Student: The target is an HTH gntR-type domain-containing protein, with this sequence: MKIILINGSSTPLYEQIKNAVKENIVKNILAPDEQLPSVRQLSKELNVSILTVKKAYDELEKEGFIVVRQGLGTFVAPLNSELIQEEKQKDIEEKLIIICRMAKSINLSESELIDLIRYIYEGGTNNE

The starting minibinder is: SVSRAEFEAALEEAEERMQRYLDRIDEEGDEEAERRFDEALERVSRVAREFERDDDGDKDYDAMLERLEAALRIIDDDD

Predicted starting complex, target first:
């Protein structure tokens, strides 16, 4: 699991940690039932306060991405395809916001952007 | 009475104290010390969550500080 933190970001550190863990789960880099580092271990590895990591883990558990198994540790929750799909849709939406801002900055019109999206969606790139 | 700013400072100090305790027990592998740390962390995190809740005008910082101090006594060196 790779977590890259950006100091000075407008996104709080706990939210960066939460989002990174979610991304690893959604992309199946962390598989269902795979063990996560403890709060203590992750705090040490990232050089981030234990309360920050604890908050991130508590929110992940509340959202259904991880589970605490008493005496055994913290694990990726069992596969929940609806939850995974919801997270993928949110990610698509966030990326579209960025793409729209970039398009506006170069005066690419809405219709031109839609045409580009249609071309890509129909397999117009070498990666389909 | 305890202000928001005074409570925030106390919470930061609590975090530092918990970090120092963690650093100390990390080398020793003491199961009881680790259990005490986990219990303190759970209690401190609950108070921190209450502090961060979007109902700032209704918080009783005196009561919150008492709970914070009680949590820290779990990892007190003087037991």
């Amino acid at each position: 699991m790779k977590i890259i933190l950006i100091n000075g970001s407008s996104t709080p550190l706990y939210e960066q940690i939460k989002n990174a863990v979610k991304e690893n789960i959604v992309k199946n880099i962390l598989a269902p039932d795979e063990q996560l580092p403890s709060v203590r271990q992750l705090s040490k590895e990232l050089n981030v306060s234990i309360l920050t990591v604890k908050k991130a883990y508590d929110e992940l558990e509340k959202e259904g991405f991880i589970v605490v198994r008493q005496g055994l540790g913290t694990f990726v929750a069992p596969l929940n395809s609806e939850l995974i799909q919801e997270e993928k849709q949110k990610d698509i939406e966030e990326k579209l916001i960025i793409i729209c801002r970039m398009a506006k900055s170069i005066n690419l019109s809405e219709s031109e952007l839609i045409d580009l999206i249609r071309y890509i969606y129909e397999g117009g790139t070498n990666n389909e | 009475s305890v202000s928001r700013a005074e409570f925030e400072a106390a919470l930061e100090e609590a975090e530092e104290r918990m970090q120092r305790y963690l650093d100390r027990i990390d080398e020793e592998g003491d199961e009881e010390a680790e259990r005490r740390f986990d219990e303190a962390l759970e209690r401190v995190s609950r108070v921190a969550r209450e502090f961060e809740r979007d109902d700032d005008g209704d918080k009783d910082y005196d009561a919150m500080l008492e709970r914070l101090e009680a949590a820290l006594r779990i990892i007190d060196d003087d037991d």

Everything said here about structures and binding comes from computed predictions, not measurements.

How does the D38W candidate bind compared with the starting design, our template?

Tutor: It is predicted to bind far more weakly. Asp38, on the binder's second helix, forms a salt bridge with the target's Arg40. With tryptophan there, no reliable bound arrangement emerges. Losing the negative charge and adding a bulky ring could both contribute. The template stays unchanged.

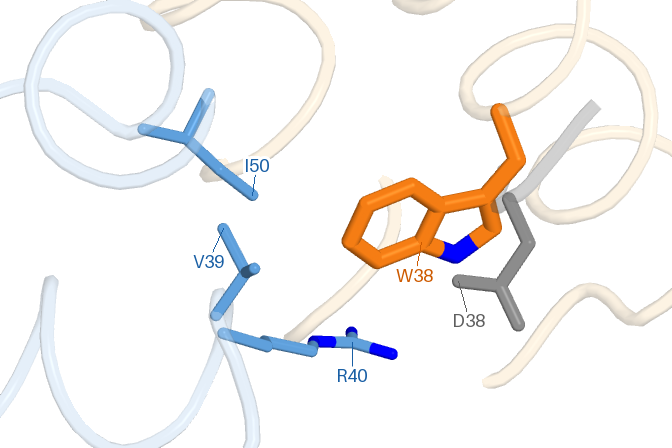
D38W near target Val39, Arg40 and Ile50, with the old side chain gray, the new one orange and target residues blue. The close-ups each come from a single predicted structure, whose polar contacts are dashed; the text follows the consensus of the predictions, so the two can differ.

Student: Is L41Q expected to keep, gain or lose binding?

Tutor: It is likely to lose a great deal. Leu41, midway along the binder's second helix, rests against target Val39, Ile50 and Lys54. Glutamine leaves the binder's placement uncertain, probably because a polar amide is poorly suited to that greasy patch. Leucine stays.

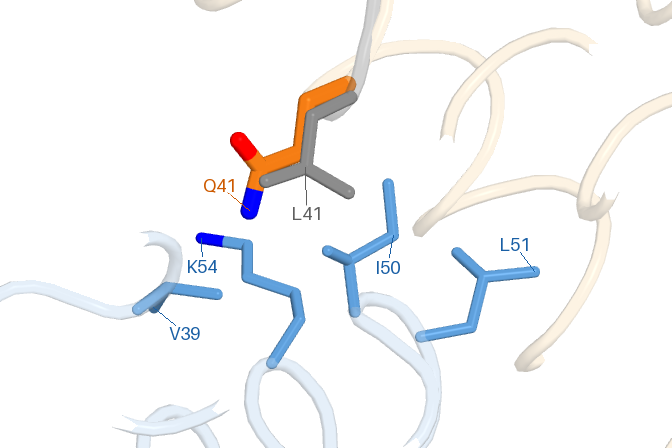
L41Q laid onto the earlier design's pose, with target Val39, Ile50, Leu51 and Lys54.

Student: Does V44I strengthen the binder's hold on the target?

Tutor: Yes, predicted binding strengthens. Valine at this second-helix position touches target Leu51, and so does isoleucine, whose extra carbon may fill the space better. On the binder's first helix, Met18 now also meets target Leu51, and Leu22 reaches target Ile50. This candidate becomes the template.

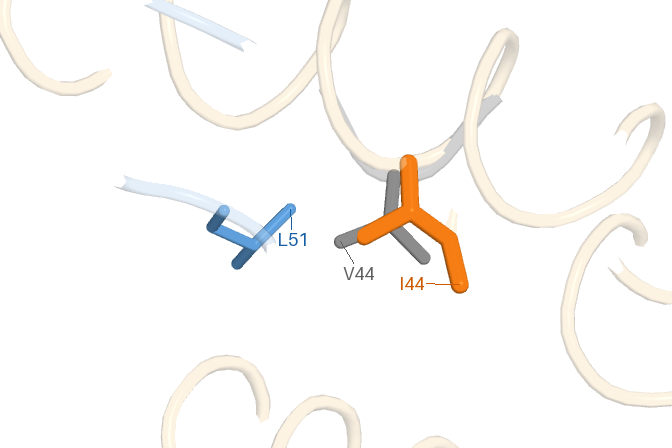
V44I beside the target's Leu51.

Student: What does M18L do to recognition of the target?

Tutor: Predicted recognition looks essentially the same. The binder's Met18 lies against target Leu51, whereas leucine only grazes target Ile50 and Leu51. That suggests the close fit of methionine contributes little beyond what another hydrophobic residue offers. The template keeps Met18.

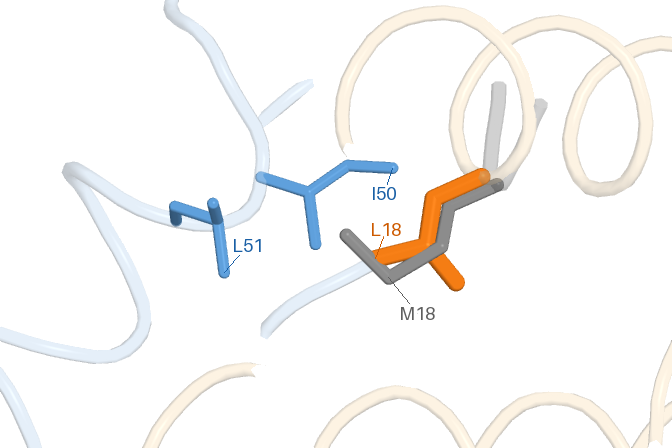
M18L with the target's Ile50 and Leu51.

Student: Describe how the L41I candidate binds compared with the template.

Tutor: It binds more weakly in the prediction. Isoleucine preserves the contacts with target Ile50 and Lys54 but loses the one leucine makes with target Val39. The two side chains are the same size and branch at different points, so shape seems to matter here as well as hydrophobicity. The binder retains Leu41.

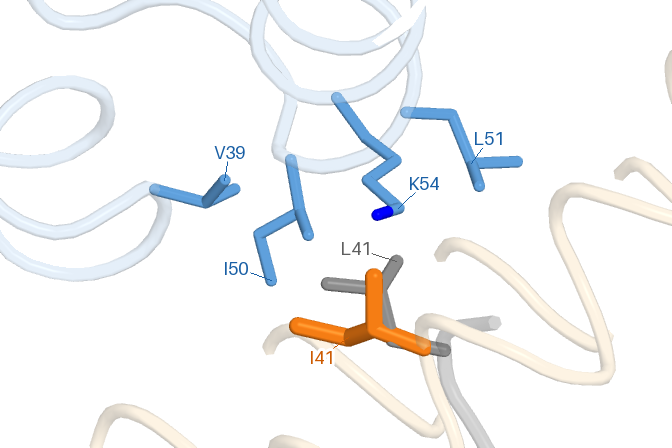
L41I among target Val39, Ile50, Leu51 and Lys54.

Student: Would E15D keep, gain or lose binding?

Tutor: It is expected to keep it. Glu15, on the binder's first helix, hydrogen-bonds to target Ser49 and nestles against both that serine and target Leu51. Aspartate is shorter but maintains the hydrogen bond and the leucine contact, so either carboxylate appears to serve. With no clear gain, glutamate stays.

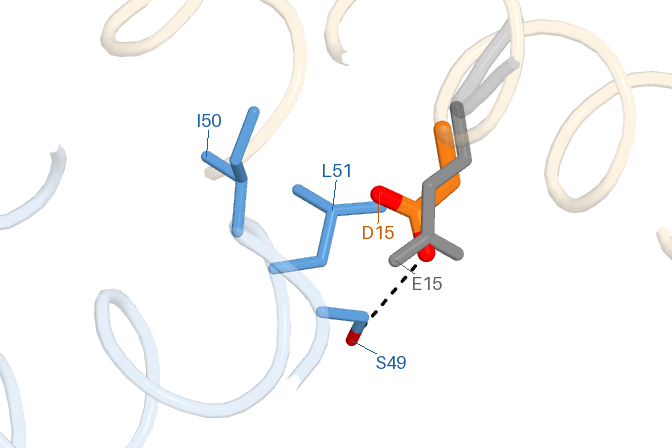
E15D next to target Ser49, Ile50 and Leu51.

Student: Does R49V give the binder a firmer grip?

Tutor: No, modelled binding gets much weaker. Arg49, on the binder's second helix, forms a salt bridge with target Asp58. Valine is short and uncharged and finds no lasting contact with the target, so the missing charge pair is a plausible cause. The replacement is dropped.

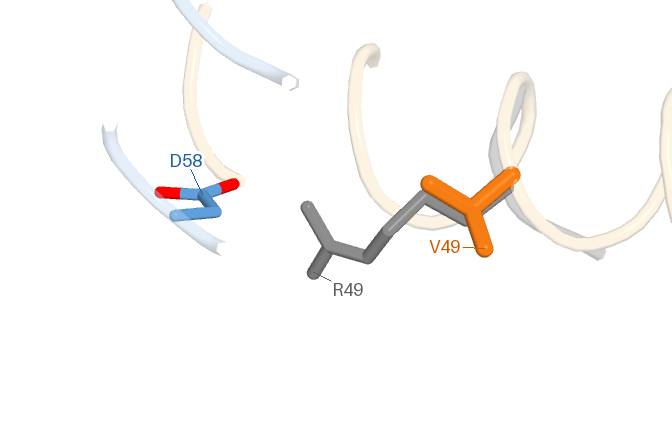
R49V with the target's Asp58.

Student: How does R49L affect recognition?

Tutor: Recognition is predicted to suffer, though less than with valine. Leucine also gives up the bridge to target Asp58 and merely brushes target Lys55. It generally suits a helix better than valine, which may soften the loss, but neither can pair with an acid. The binder keeps Arg49.

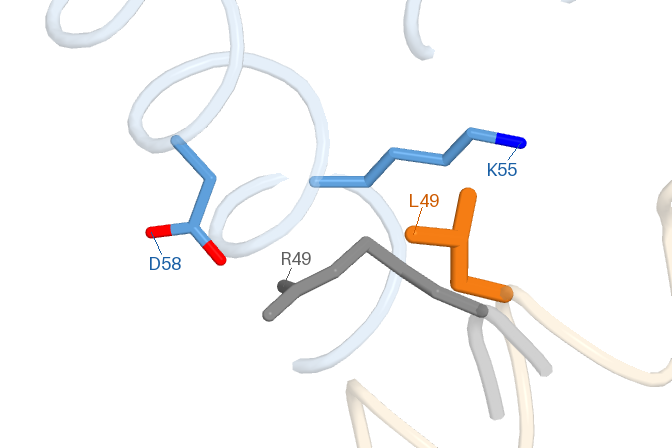
R49L with the target's Lys55 and Asp58.

Student: How does the E15R candidate compare with the template?

Tutor: Its computed binding is far weaker. The binder's Glu15 hydrogen-bonds to target Ser49 and touches target Leu51, while the arginine candidate has no convincing docked position. A longer, positive side chain presumably fits badly at a site that accepts either acid. The template is unchanged.

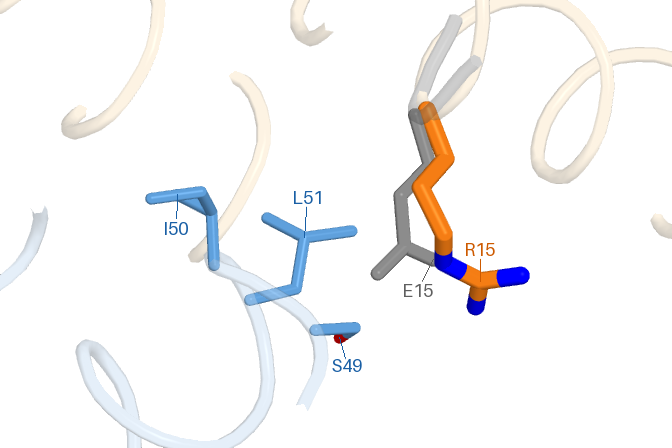
E15R near target Ser49, Ile50 and Leu51.

Student: Is binding likely to be kept, gained or lost with E15T?

Tutor: A loss is expected. Threonine still touches target Leu51 but makes no hydrogen bond to target Ser49. Nearby, binder Met18 shifts from target Leu51 to Ile50, and binder Leu22 loses touch with that isoleucine. Threonine may lack the reach or charge that lets the acids position this helix. Glutamate remains.

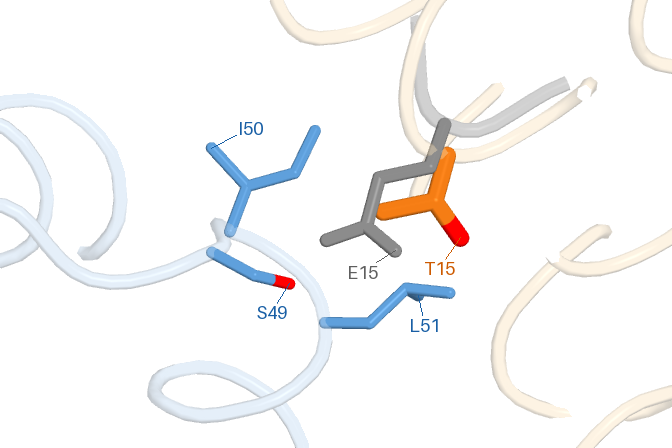
E15T alongside target Ser49, Ile50 and Leu51.

Student: Does F37Y strengthen binding?

Tutor: No, predicted binding gets much weaker. In the template, Phe37 on the second helix sits against target Ile50. Tyrosine adds only a hydroxyl, yet the complex can no longer be placed with confidence. There may be no room or hydrogen-bond partner for that group. Phenylalanine stays.

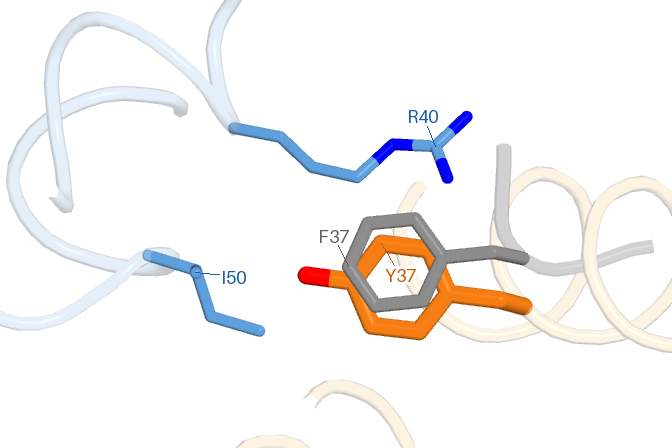
F37Y beside the target's Arg40 and Ile50.

Student: What is the effect of E34W on recognition?

Tutor: Recognition suffers badly in the prediction. Glu34, early in the binder's second helix, only skims target Arg40 in this template, and tryptophan yields no dependable binding mode. So light a contact does not explain so large a loss, although charge attraction or crowding might be involved. The replacement is not kept.

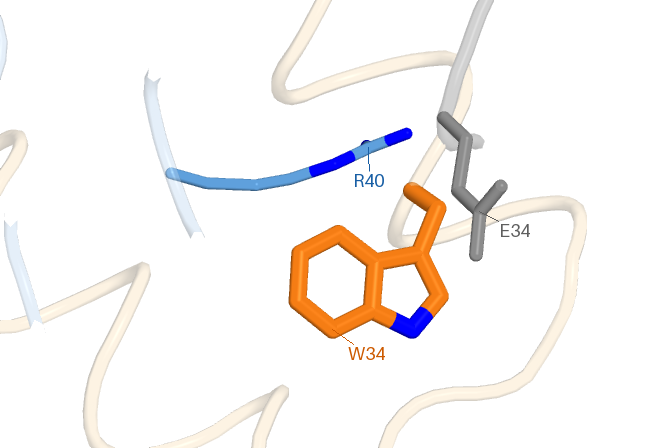
E34W near the target's Arg40.

Student: Describe the binding of the D23A candidate relative to the template.

Tutor: It is predicted to bind more tightly. Neither aspartate nor alanine at this first-helix position has a stable target contact. Elsewhere, binder Glu15, Met18 and Gln19 all gain contact with target Ile50, while Glu15 loses its hydrogen bond to target Ser49 and its contact with target Leu51. The benefit looks indirect, perhaps because alanine favors a helix more than aspartate does. This becomes the template, carrying V44I and D23A.

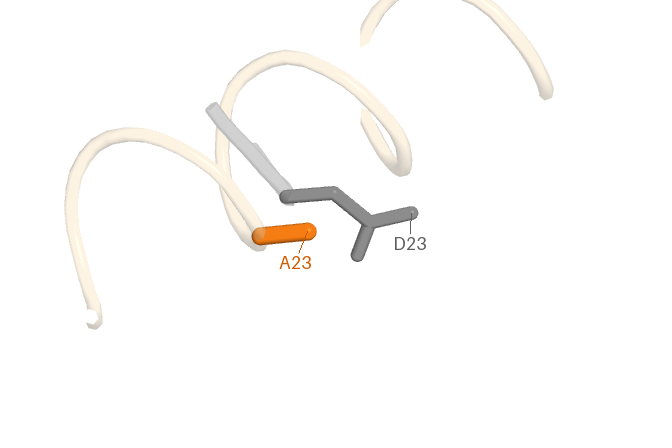
D23A, with no target residue close enough to be drawn.

Student: Should E52Y keep, gain or lose binding?

Tutor: It is expected to lose binding. Glu52, toward the end of the binder's second helix, makes a salt bridge with target Lys55. Tyrosine has no persistent target contact, so its ring apparently offers nothing in exchange for the charge. The template keeps glutamate.

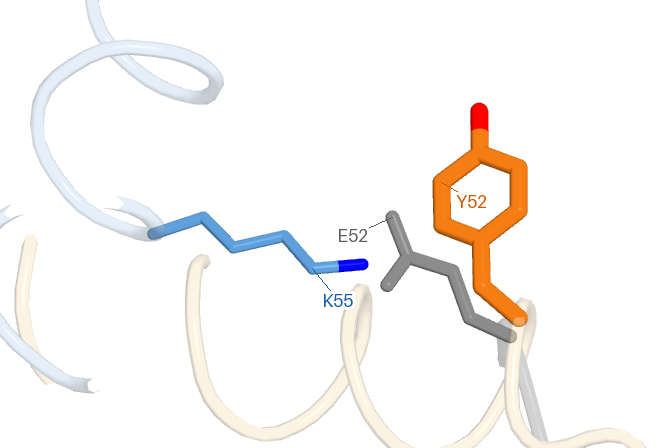
E52Y with the target's Lys55.

Student: Does E42Q tighten the binder's hold?

Tutor: No, computed binding stays roughly where it is. Glu42, on the binder's second helix, forms a salt bridge with target Lys54 but also lies near the negative target Asp58. Neutral glutamine hydrogen-bonds to the same lysine, so weaker attraction may be offset by relief from repulsion. The template does not change.

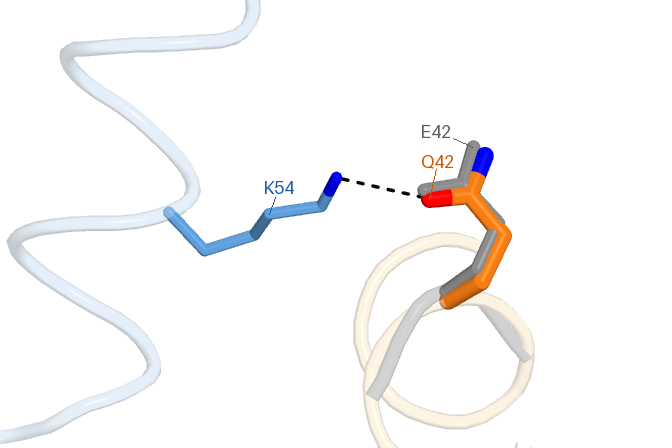
E42Q beside the target's Lys54.

Student: How does L22S change recognition of the target?

Tutor: Predicted recognition improves. Leu22, on the binder's first helix, leans on target Arg40 and Ile50. Serine stays against the arginine and adds hydrogen bonding to it, including through backbone. Binder Ile25 now touches that arginine too. Binder Glu15 recovers its hydrogen bond to target Ser49 and its contact with target Leu51, while giving up packing against target Ser49 and Ile50, and binder Gln19 also leaves that isoleucine. A small polar residue may let the arginine settle closer to the helix. L22S joins the template.

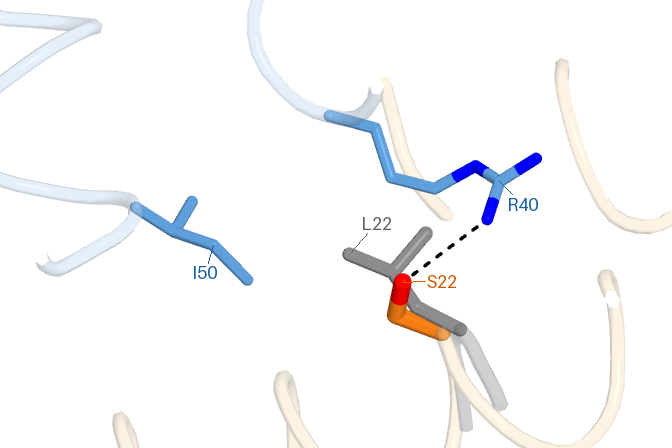
L22S with the target's Arg40 and Ile50.

Student: How does the E52D candidate bind compared with this template?

Tutor: It is predicted to bind about as well. Aspartate keeps the salt bridge that glutamate makes with target Lys55. Taken with the tyrosine result, this suggests that charge matters more here than exact length. The binder keeps Glu52.

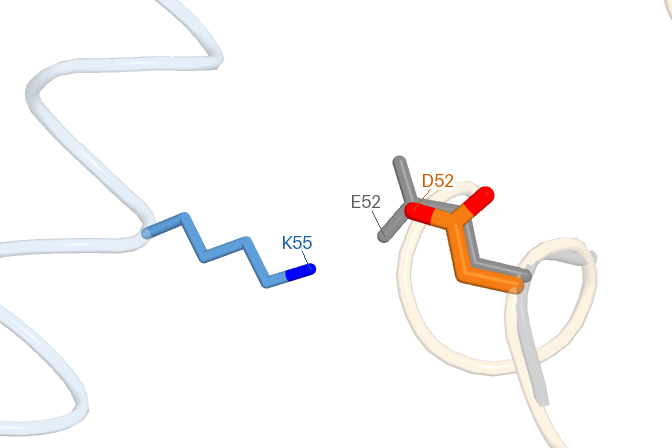
E52D next to the target's Lys55.

Student: On the present template, does M18L keep, gain or lose binding?

Tutor: It is expected to keep it. Binder Met18 now rests on target Ile50, and leucine reaches both target Ile50 and Leu51. The added contact brings no clear benefit, which again suggests that either hydrophobic residue will do. Methionine stays.

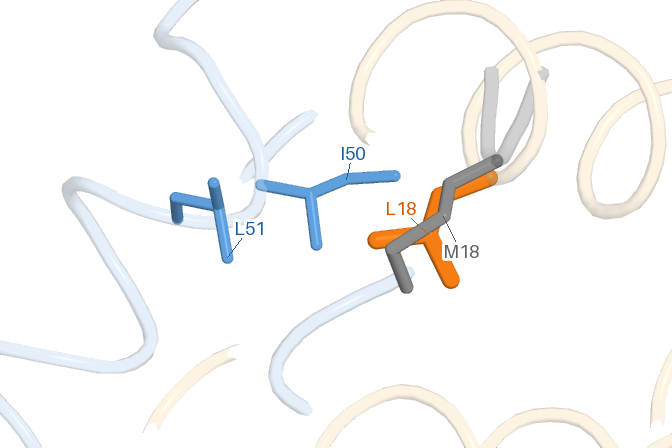
M18L alongside target Ile50 and Leu51.

Student: Which design comes out best overall?

Tutor: The one carrying V44I, D23A and L22S. It is predicted to bind far better than the starting design, and its interface is modelled with confidence. Its sequence is: SVSRAEFEAALEEAEERMQRYSARIDEEGDEEAERRFDEALERISRVAREFERDDDGDKDYDAMLERLEAALRIIDDDD

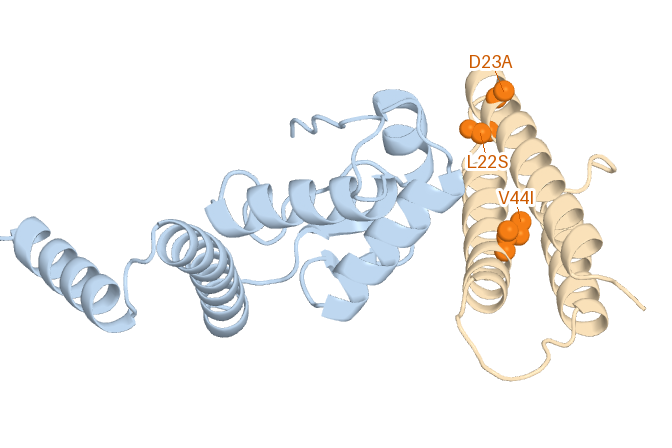
The whole final complex, with the target pale blue, the binder pale orange and the side chains that differ from the start as orange spheres.

Student: What does this target want from a binder?

Tutor: The predictions favor a closely fitted hydrophobic center over target Val39, Ile50 and Leu51. The binder supplies it with Phe37, Leu41 and Ile44, supported by methionine or leucine at position 18.

Around that center, they favor complementary polar groups. The binder does best with an acid at position 15 for target Ser49, arginine at 49 for target Asp58, and an acid at 52 for target Lys55, while glutamate or glutamine at 42 suits target Lys54. Target Arg40 is met by the binder's small Ser22 together with Ile25, Asp26 and Glu34, although no candidate tests positions 25 or 26. Alanine is favored over aspartate at binder position 23, despite having no direct partner.

The predictions argue against adding polarity at binder positions 37 and 41, changing the branching at 41, putting arginine or threonine at 15, or trading the salt bridges at 49 and 52 for nonpolar or aromatic side chains. They also disfavor tryptophan in place of the binder's acids at 34 and 38, near target Arg40.